The binder covers a surface of an Actinomycetes glutaredoxin where exposed hydrophobic side chains line a helix, with arginines and polar loops around the rim. It is a 67-residue minibinder with three helices and a long loop between the second and third.

Target: MAGEADEVRVYWRPGCPFCYALRLGLRLRRLPLPLRETNIWEDASAAGRVREITGGDETVPTVVVGSTTMVNPRPGAVVAAARSAC

Starting binder: PKKEKEFIKMMDEIEKIVAEAGMLDEYDEAEDEAKKQMPAGPEEYDEEDYEKFMKPMRRIIEKHKKS

Folding the sequences together gives this model.
């Protein structure tokens, strides 16, 4: 299967209501890949990765599924990406 | 911040409601509306930002009470 991924990676930070809502929305769904969450305030490498995805800022939630990156996506878009990549 | 704690409590209640009553569509609609109230960004969110986000999300709790 082309474009395979091993996980759904969610970059988040404390104090972000968008992050809490997305993570909750994903917990309520059955993802075909493991859900991995990374607090960018505790991981400078992850913060840098987010800046690369967004084009310069640390806007979260930011989701990576294989080669697909999404900034502030709906939970349904994350599920669709995960299904396509699993 | 006081609104952040209130938000977390509300979202915990919402999670229970959606998990038990199957209101996932209502959750998605509320989240979409909340996202329209303000852009996501790298900056900190203040008390007013939390209230803007919380207002549409409360709809889930209110709808559940009526059912």
């Amino acid at each position: 299967m082309a474009g395979e991924a091993d996980e759904v990676r969610v970059y988040w930070r404390p104090g972000c209501p968008f992050c809490y809502a997305l993570r909750l929305g994903l917990r309520l769904r059955r993802l075909p890949l493991p859900l991995r969450e990374t607090n960018i305030w505790e991981d400078a490498s992850a913060a840098g990765r987010v800046r690369e995805i967004t084009g310069g800022d640390e806007t979260v939630p930011t989701v990576v599924v294989g080669s697909t990156t999404m900034v502030n996506p709906r939970p349904g878009a994350v599920v669709a990406a995960a299904r396509s990549a699993c | 911040p006081k609104k952040e704690k209130e938000f977390i409590k509300m979202m915990d209640e919402i999670e229970k409601i959606v998990a038990e009553a199957g209101m996932l569509d209502e959750y998605d609609e509320a989240e979409d509306e909340a996202k329209k109230q303000m852009p996501a960004g790298p900056e900190e969110y203040d008390e007013e930002d939390y209230e803007k986000f919380m207002k549409p999300m409360r709809r889930i709790i209110e709808k559940h009470k009526k059912s």

The hydrophobic strip runs through target P17, F18, Y20, A21, L24 and L28, bordered by R13, R27, R29 and the stretch from N72 to G76. All structures and binding effects here are predictions from computer-generated interfaces, not measurements. Each trial mutates the incumbent, the best binder so far.

## Trial 1: K35M

Binder K35, in helix 2, lies against target F18 and hydrogen-bonds to the backbone of N72 and P73. With K35M, predicted binding shows a loss relative to the incumbent. Methionine touches target F18 and R74 but cannot replace lysine's hydrogen bonds, which probably explains the cost.

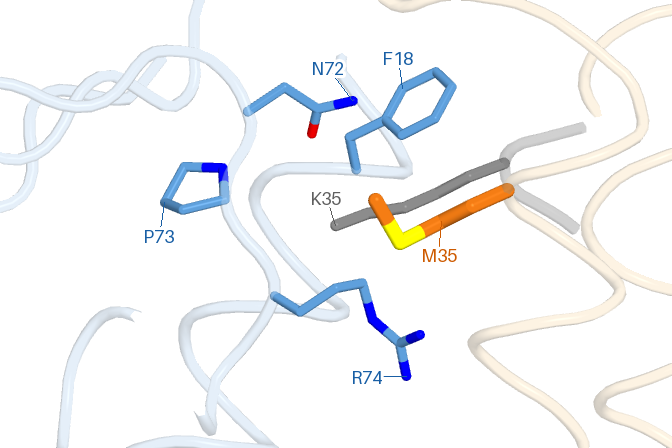
K35M beside target F18, N72, P73 and R74, with the old side chain gray, the new one orange and target residues blue. The close-ups each come from a single predicted structure, whose polar contacts are dashed; only those that persist from model to model count as bonds in the text.

## Trial 2: E4R

Binder E4, in helix 1, only grazes target G15. Predicted affinity for E4R stays about the same. Arginine reaches target P14 and G15, but this peripheral contact seems to add little.

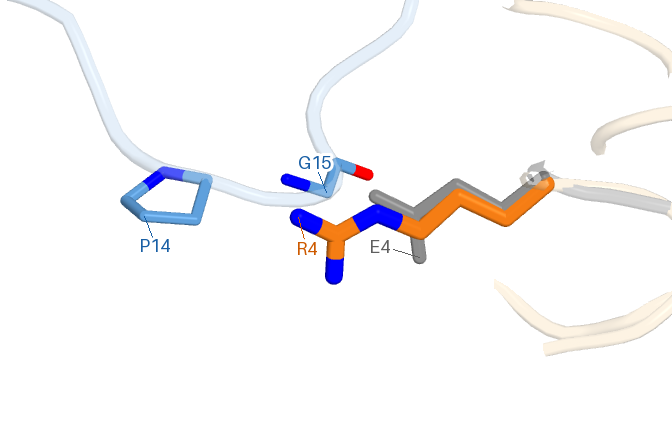
E4R near target P14 and G15.

## Trial 3: K35Y and A40W

These mutations replace binder K35, with its bonds to the target backbone, and loop residue A40, which touches target F18 and N72. In the model, the mutant looks like a step backward. Tryptophan adds target T59, V71 and a hydrogen bond to the V60 backbone. However, tyrosine loses lysine's bonds, and binder G41 and P42 lose their hold on target R13 and D57/E58, respectively. Either mutation could be responsible, though the lysine loss echoes trial 1.

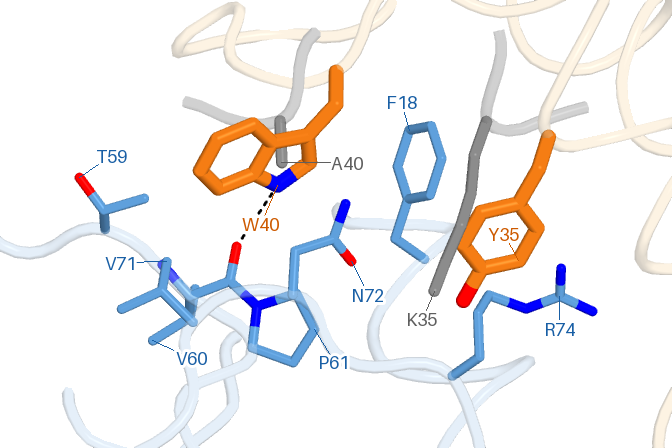
K35Y and A40W among target F18, T59, V60, N72 and R74.

## Trial 4: M11I

Binder M11, in helix 1, rests on target Y20, A21 and L24. Under M11I, the interface is expected to become neither stronger nor weaker. Isoleucine gives up A21, while binder I14 picks up target L24 and binder Y27 picks up L28, perhaps compensating.

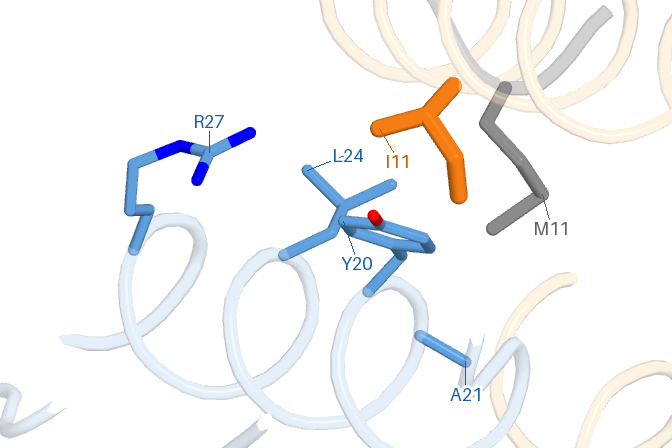
M11I against target Y20, A21 and L24.

## Trial 5: L24I and E31R

In helix 2, binder L24 touches target L28 and R29, and binder E31 touches A21 and P75. The double mutant is predicted to bind about as strongly as the incumbent. Isoleucine nearly loses contact. Arginine hydrogen-bonds to target N72 and the P73 backbone, while binder K35 loses its own bond to P73. Gains and losses may cancel.

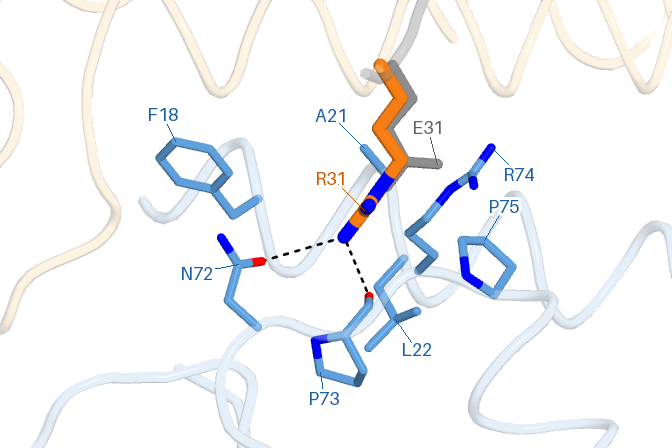
E31R near target A21, N72, P73 and P75.

## Trial 6: E31K and Y45H

Binder E31 changes again, together with loop residue Y45, which covers target C16, P17 and F18. Computed binding comes out at parity with the incumbent. The new lysine bonds to target N72 and P73, again at the expense of binder K35's bond to P73. Histidine keeps target P17 and trades its other contacts for a hydrogen bond to R13. These look like exchanges with little net benefit.

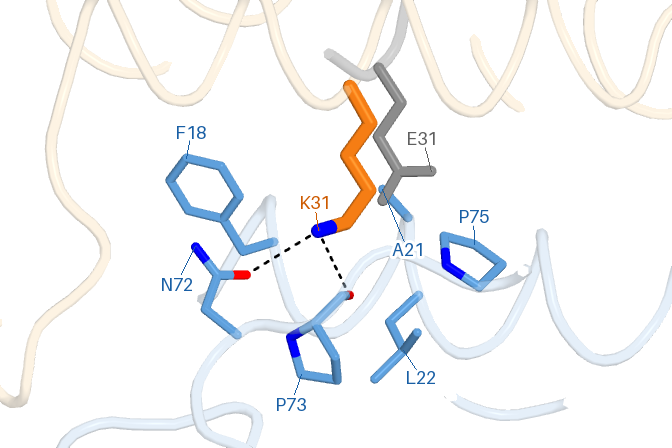
E31K near target A21, L22, N72 and P73.

## Trial 7: E43K

Binder E43, in the loop, hydrogen-bonds through its backbone to target R13. Predicted affinity for E43K goes up, and it becomes the incumbent. The backbone bond persists and binder P42 loses target E58, so the contacts do not explain the gain. A positive charge might suit the nearby acidic target residues D57 and E58, but no salt bridge appears.

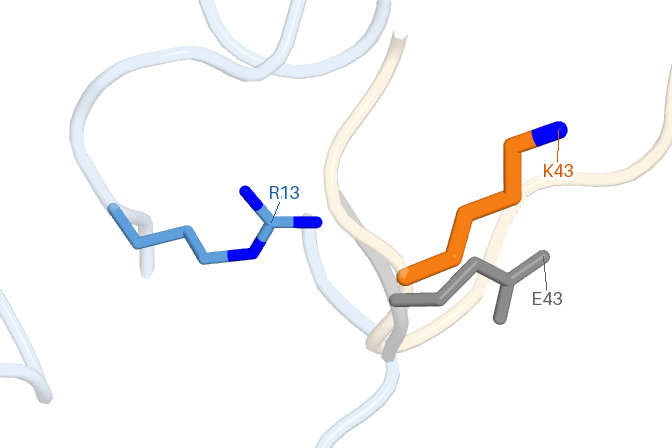
E43K beside target R13.

## Trial 8: A40P

Binder A40 sits against target F18 and N72. The modelled A40P mutant looks like a wash. Proline keeps both contacts and adds target T59, while binder M11 and D12 lose target Y20. The loop apparently accommodates the ring without profiting from it.

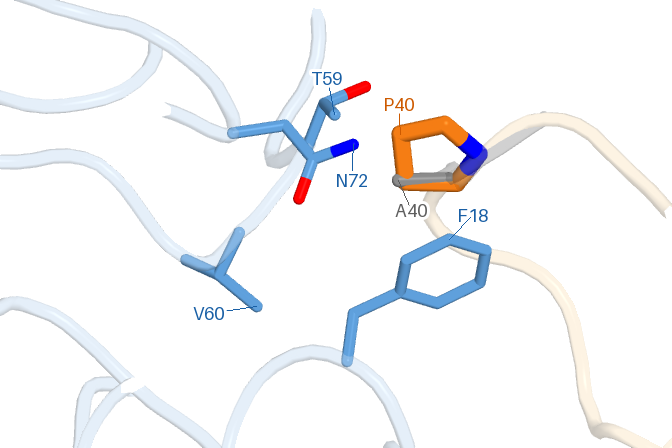
A40P near target F18, T59 and N72.

## Trial 9: A19R and K66A

Binder A19, in helix 1, just brushes target L28, and binder K66, in helix 3, has no lasting target contact. Under this pair, the interface is predicted to become stronger, and both mutations join the incumbent. Arginine lies against target L28, plausibly using its hydrocarbon stem, while A66 stays clear. Binder E4 gains a hydrogen bond to target Y20 as M11 and D12 lose that residue, and binder E15 loses its salt bridge to R27. Neither mutation is tested alone, so the credit cannot be assigned.

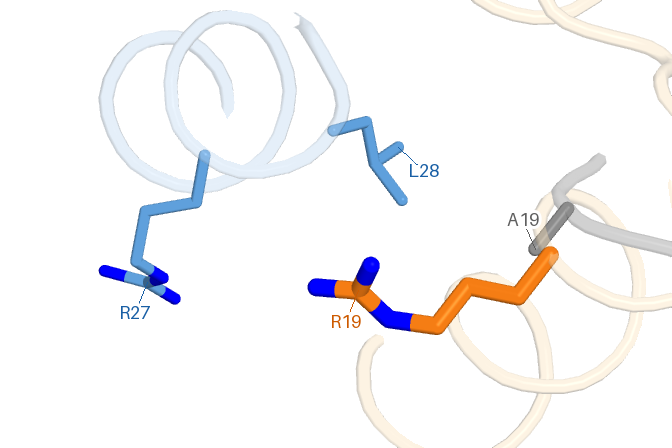
A19R near target R27 and L28.

## Trial 10: M11F

In the new incumbent, binder M11 touches target A21 and L24. M11F is predicted to bind more weakly. Phenylalanine keeps those contacts, but binder I8 loses target Y20. Since isoleucine was tolerated earlier, the rigid ring may be too bulky to let helix 1 settle.

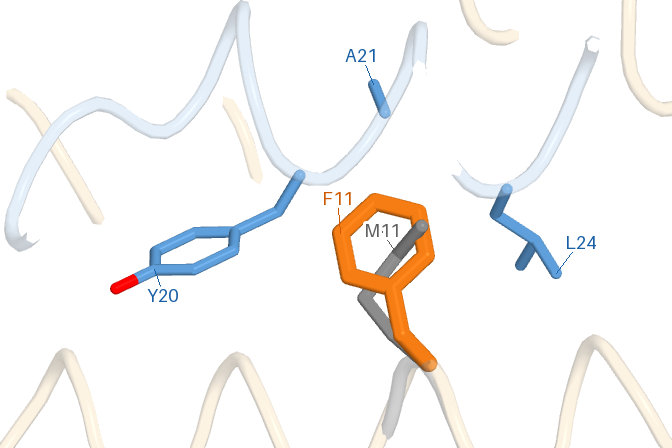
M11F against target Y20, A21 and L24.

## Trial 11: Y27V

Binder Y27, in helix 2, lies on target L24 and G25 and hydrogen-bonds to the A21 backbone. For Y27V, the computed result is a loss in binding. Valine makes no persistent target contact, and binder E31 loses P75. The short side chain probably cannot span the gap that tyrosine fills.

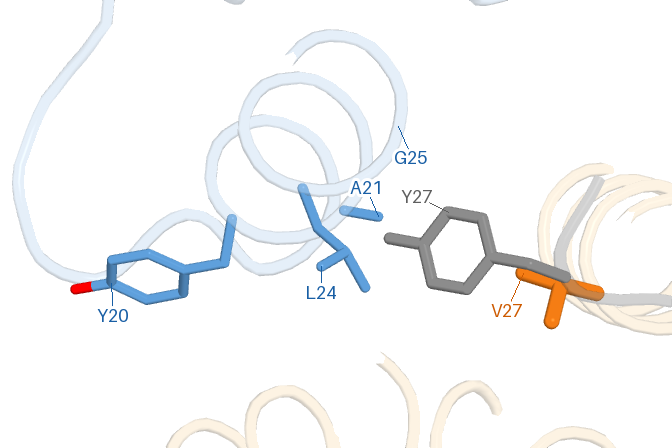
Y27V opposite target A21, L24 and G25.

## Trial 12: L24M and M38E

Binder L24 touches target L28 and R29, while M38, in the loop, rests on target F18. Predicted affinity for this variant goes down. The new methionine keeps only L28, and glutamate hardly reaches F18. A carboxylate is a poor cover for a hydrophobic ring, but either mutation may contribute.

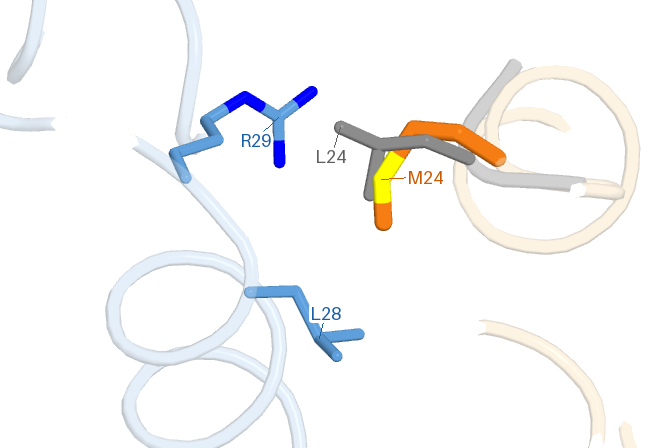
L24M beside target L28 and R29.

## Trial 13: F53Y

Binder F53, in helix 3, covers target P17, F18 and A21. In the prediction, F53Y looks about even with the incumbent. Tyrosine keeps the same contacts, suggesting that the ring does the work and the hydroxyl is merely tolerated.

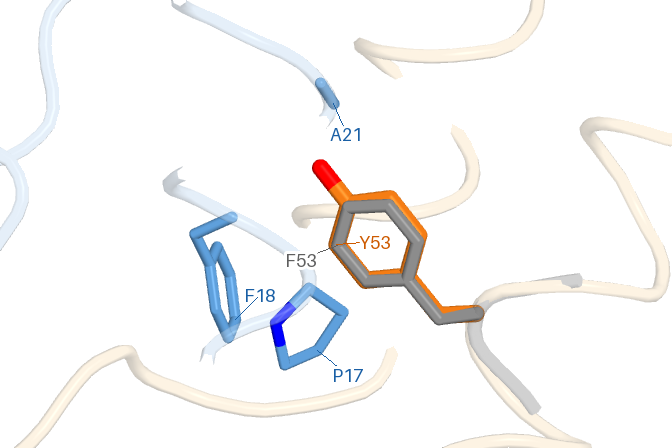
F53Y over target P17, F18 and A21.

## Trial 14: F53R

The same binder ring over target P17, F18 and A21 now gives way to arginine. Under F53R, the interface is expected to become far weaker. Arginine loses A21, and binder Y27 and E31 lose target G25 and P75, respectively. Putting a charge in this hydrophobic center probably costs both close packing and favorable contact with water.

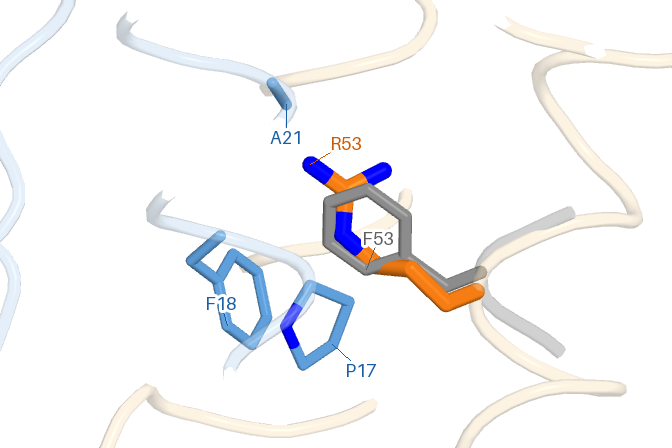
F53R over target P17, F18 and A21.

## Trial 15: G41E

Binder G41, in the loop, makes a backbone hydrogen bond to target R13. G41E is predicted to bind about as strongly as the incumbent. The bond survives and the side chain finds no partner, which likely explains the indifference.

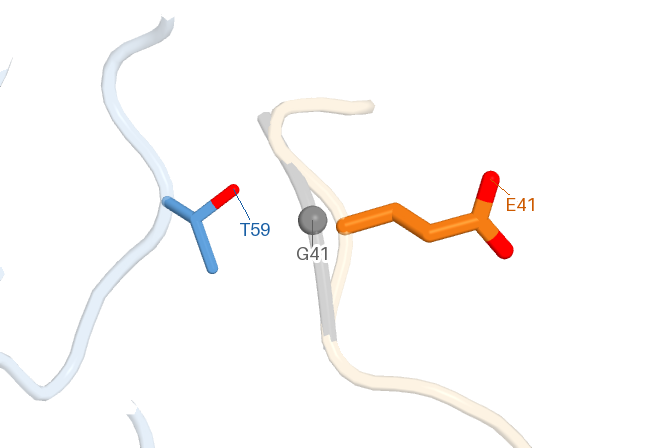
G41E near target T59.

## Trial 16: P39F

Binder P39, also in the loop, has only a glancing contact with target F18. Modelled binding for P39F is on a par with the incumbent. Phenylalanine engages F18 no better, so this position seems poorly placed to exploit a ring.

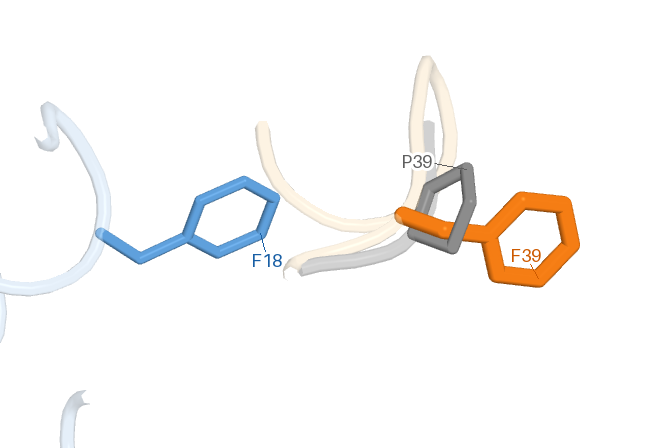
P39F near target F18.

## Trial 17: E15D

Binder E15, in helix 1, touches target L24. Predicted affinity for E15D is essentially unchanged. Aspartate keeps that contact, and with the salt bridge to target R27 already absent, shortening the side chain apparently costs little.

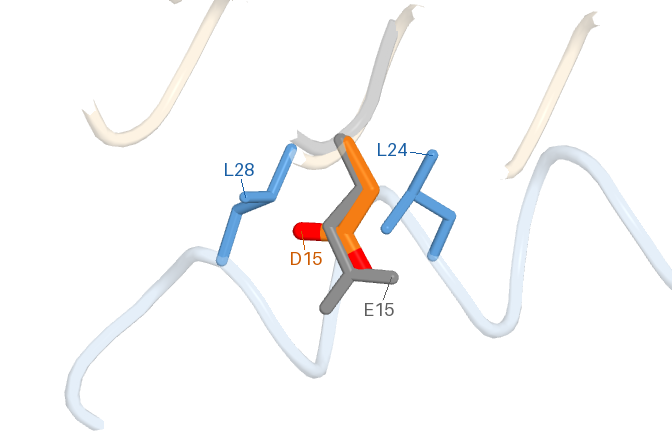
E15D near target L24 and L28.

## Trial 18: E31F

Binder E31 touches target A21 and P75 and now also hydrogen-bonds to the L22 backbone. The modelled E31F mutant looks like an improvement and becomes the incumbent. Phenylalanine nestles among target F18, A21, L22 and the stretch from N72 to P75. The ring probably fills this largely hydrophobic hollow better than a charged side chain can. That fits arginine and lysine bringing no gain, although both came with other mutations.

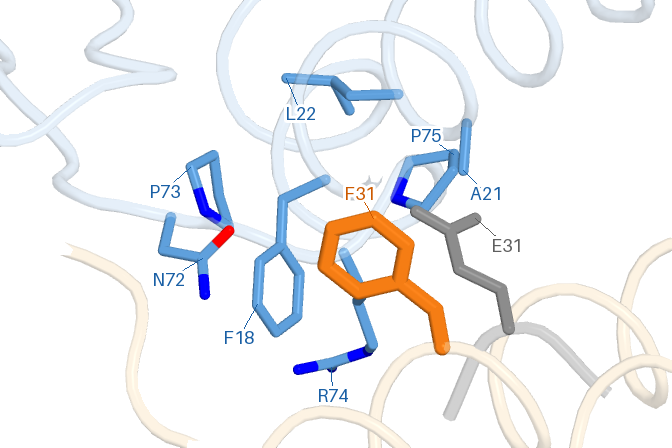
E31F among target F18, A21, L22, N72, P73, R74 and P75.

## Trial 19: D28G and F53M

Binder D28, in helix 2, forms salt bridges with target R29 and R74 and hydrogen-bonds to the G76 backbone. Binder F53 still covers target P17, F18 and A21. Under these mutations, the interface is predicted to become weaker. Glycine loses all of aspartate's contacts and may loosen the helix, while methionine misses A21. Both are plausible causes, and this trial cannot separate them.

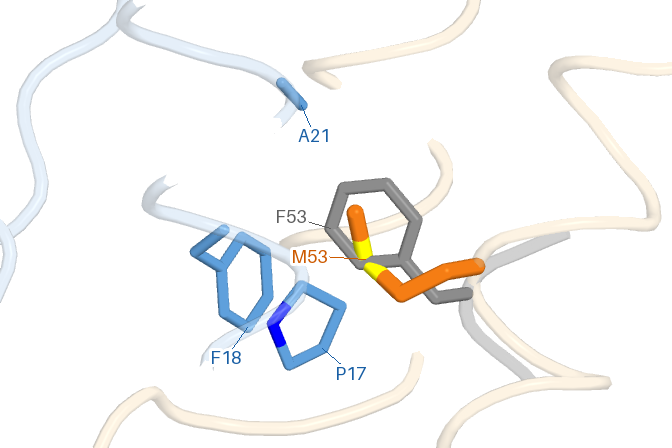
F53M over target P17, F18 and A21.

## What this target wants

The best design carries A19R, E31F, E43K and K66A, and its predicted binding is far better than the starting binder's, with a confidently modelled interface.

Final binder: PKKEKEFIKMMDEIEKIVREAGMLDEYDEAFDEAKKQMPAGPKEYDEEDYEKFMKPMRRIIEKHKAS

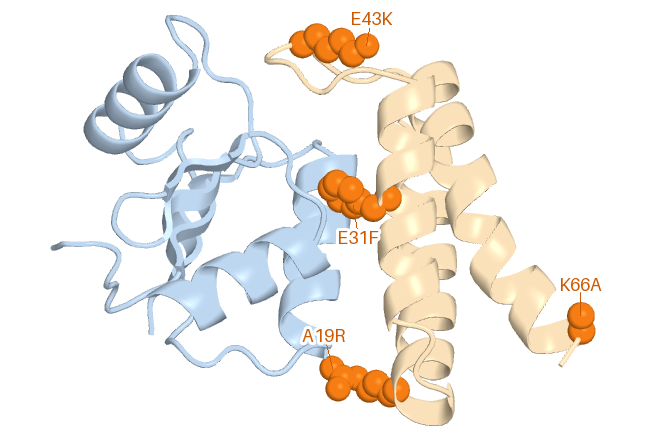
The final complex, with the target pale blue, the binder pale orange and the mutated side chains as orange spheres.

The predictions favor an aromatic center: phenylalanine or tyrosine at binder position 53 over target P17, F18 and A21, phenylalanine at 31 in the adjoining hollow, and tyrosine at 27 reaching the A21 backbone. At binder position 11, methionine or isoleucine suits the target helix.

Around that center, they favor lysine at binder 35 to bond with the target backbone, and lysine at 43, for reasons that remain unclear. Binder R19 against target L28, D28 between target R29 and R74, and M38 on target F18 look worth keeping, though each is tested only in a pair. Binder positions 4, 15, 39 and 41 tolerate the changes tried.

The predictions argue most strongly against arginine at binder 53, and also against a short side chain at 27, a bulky ring at 11 and giving up the hydrogen bonds at 35.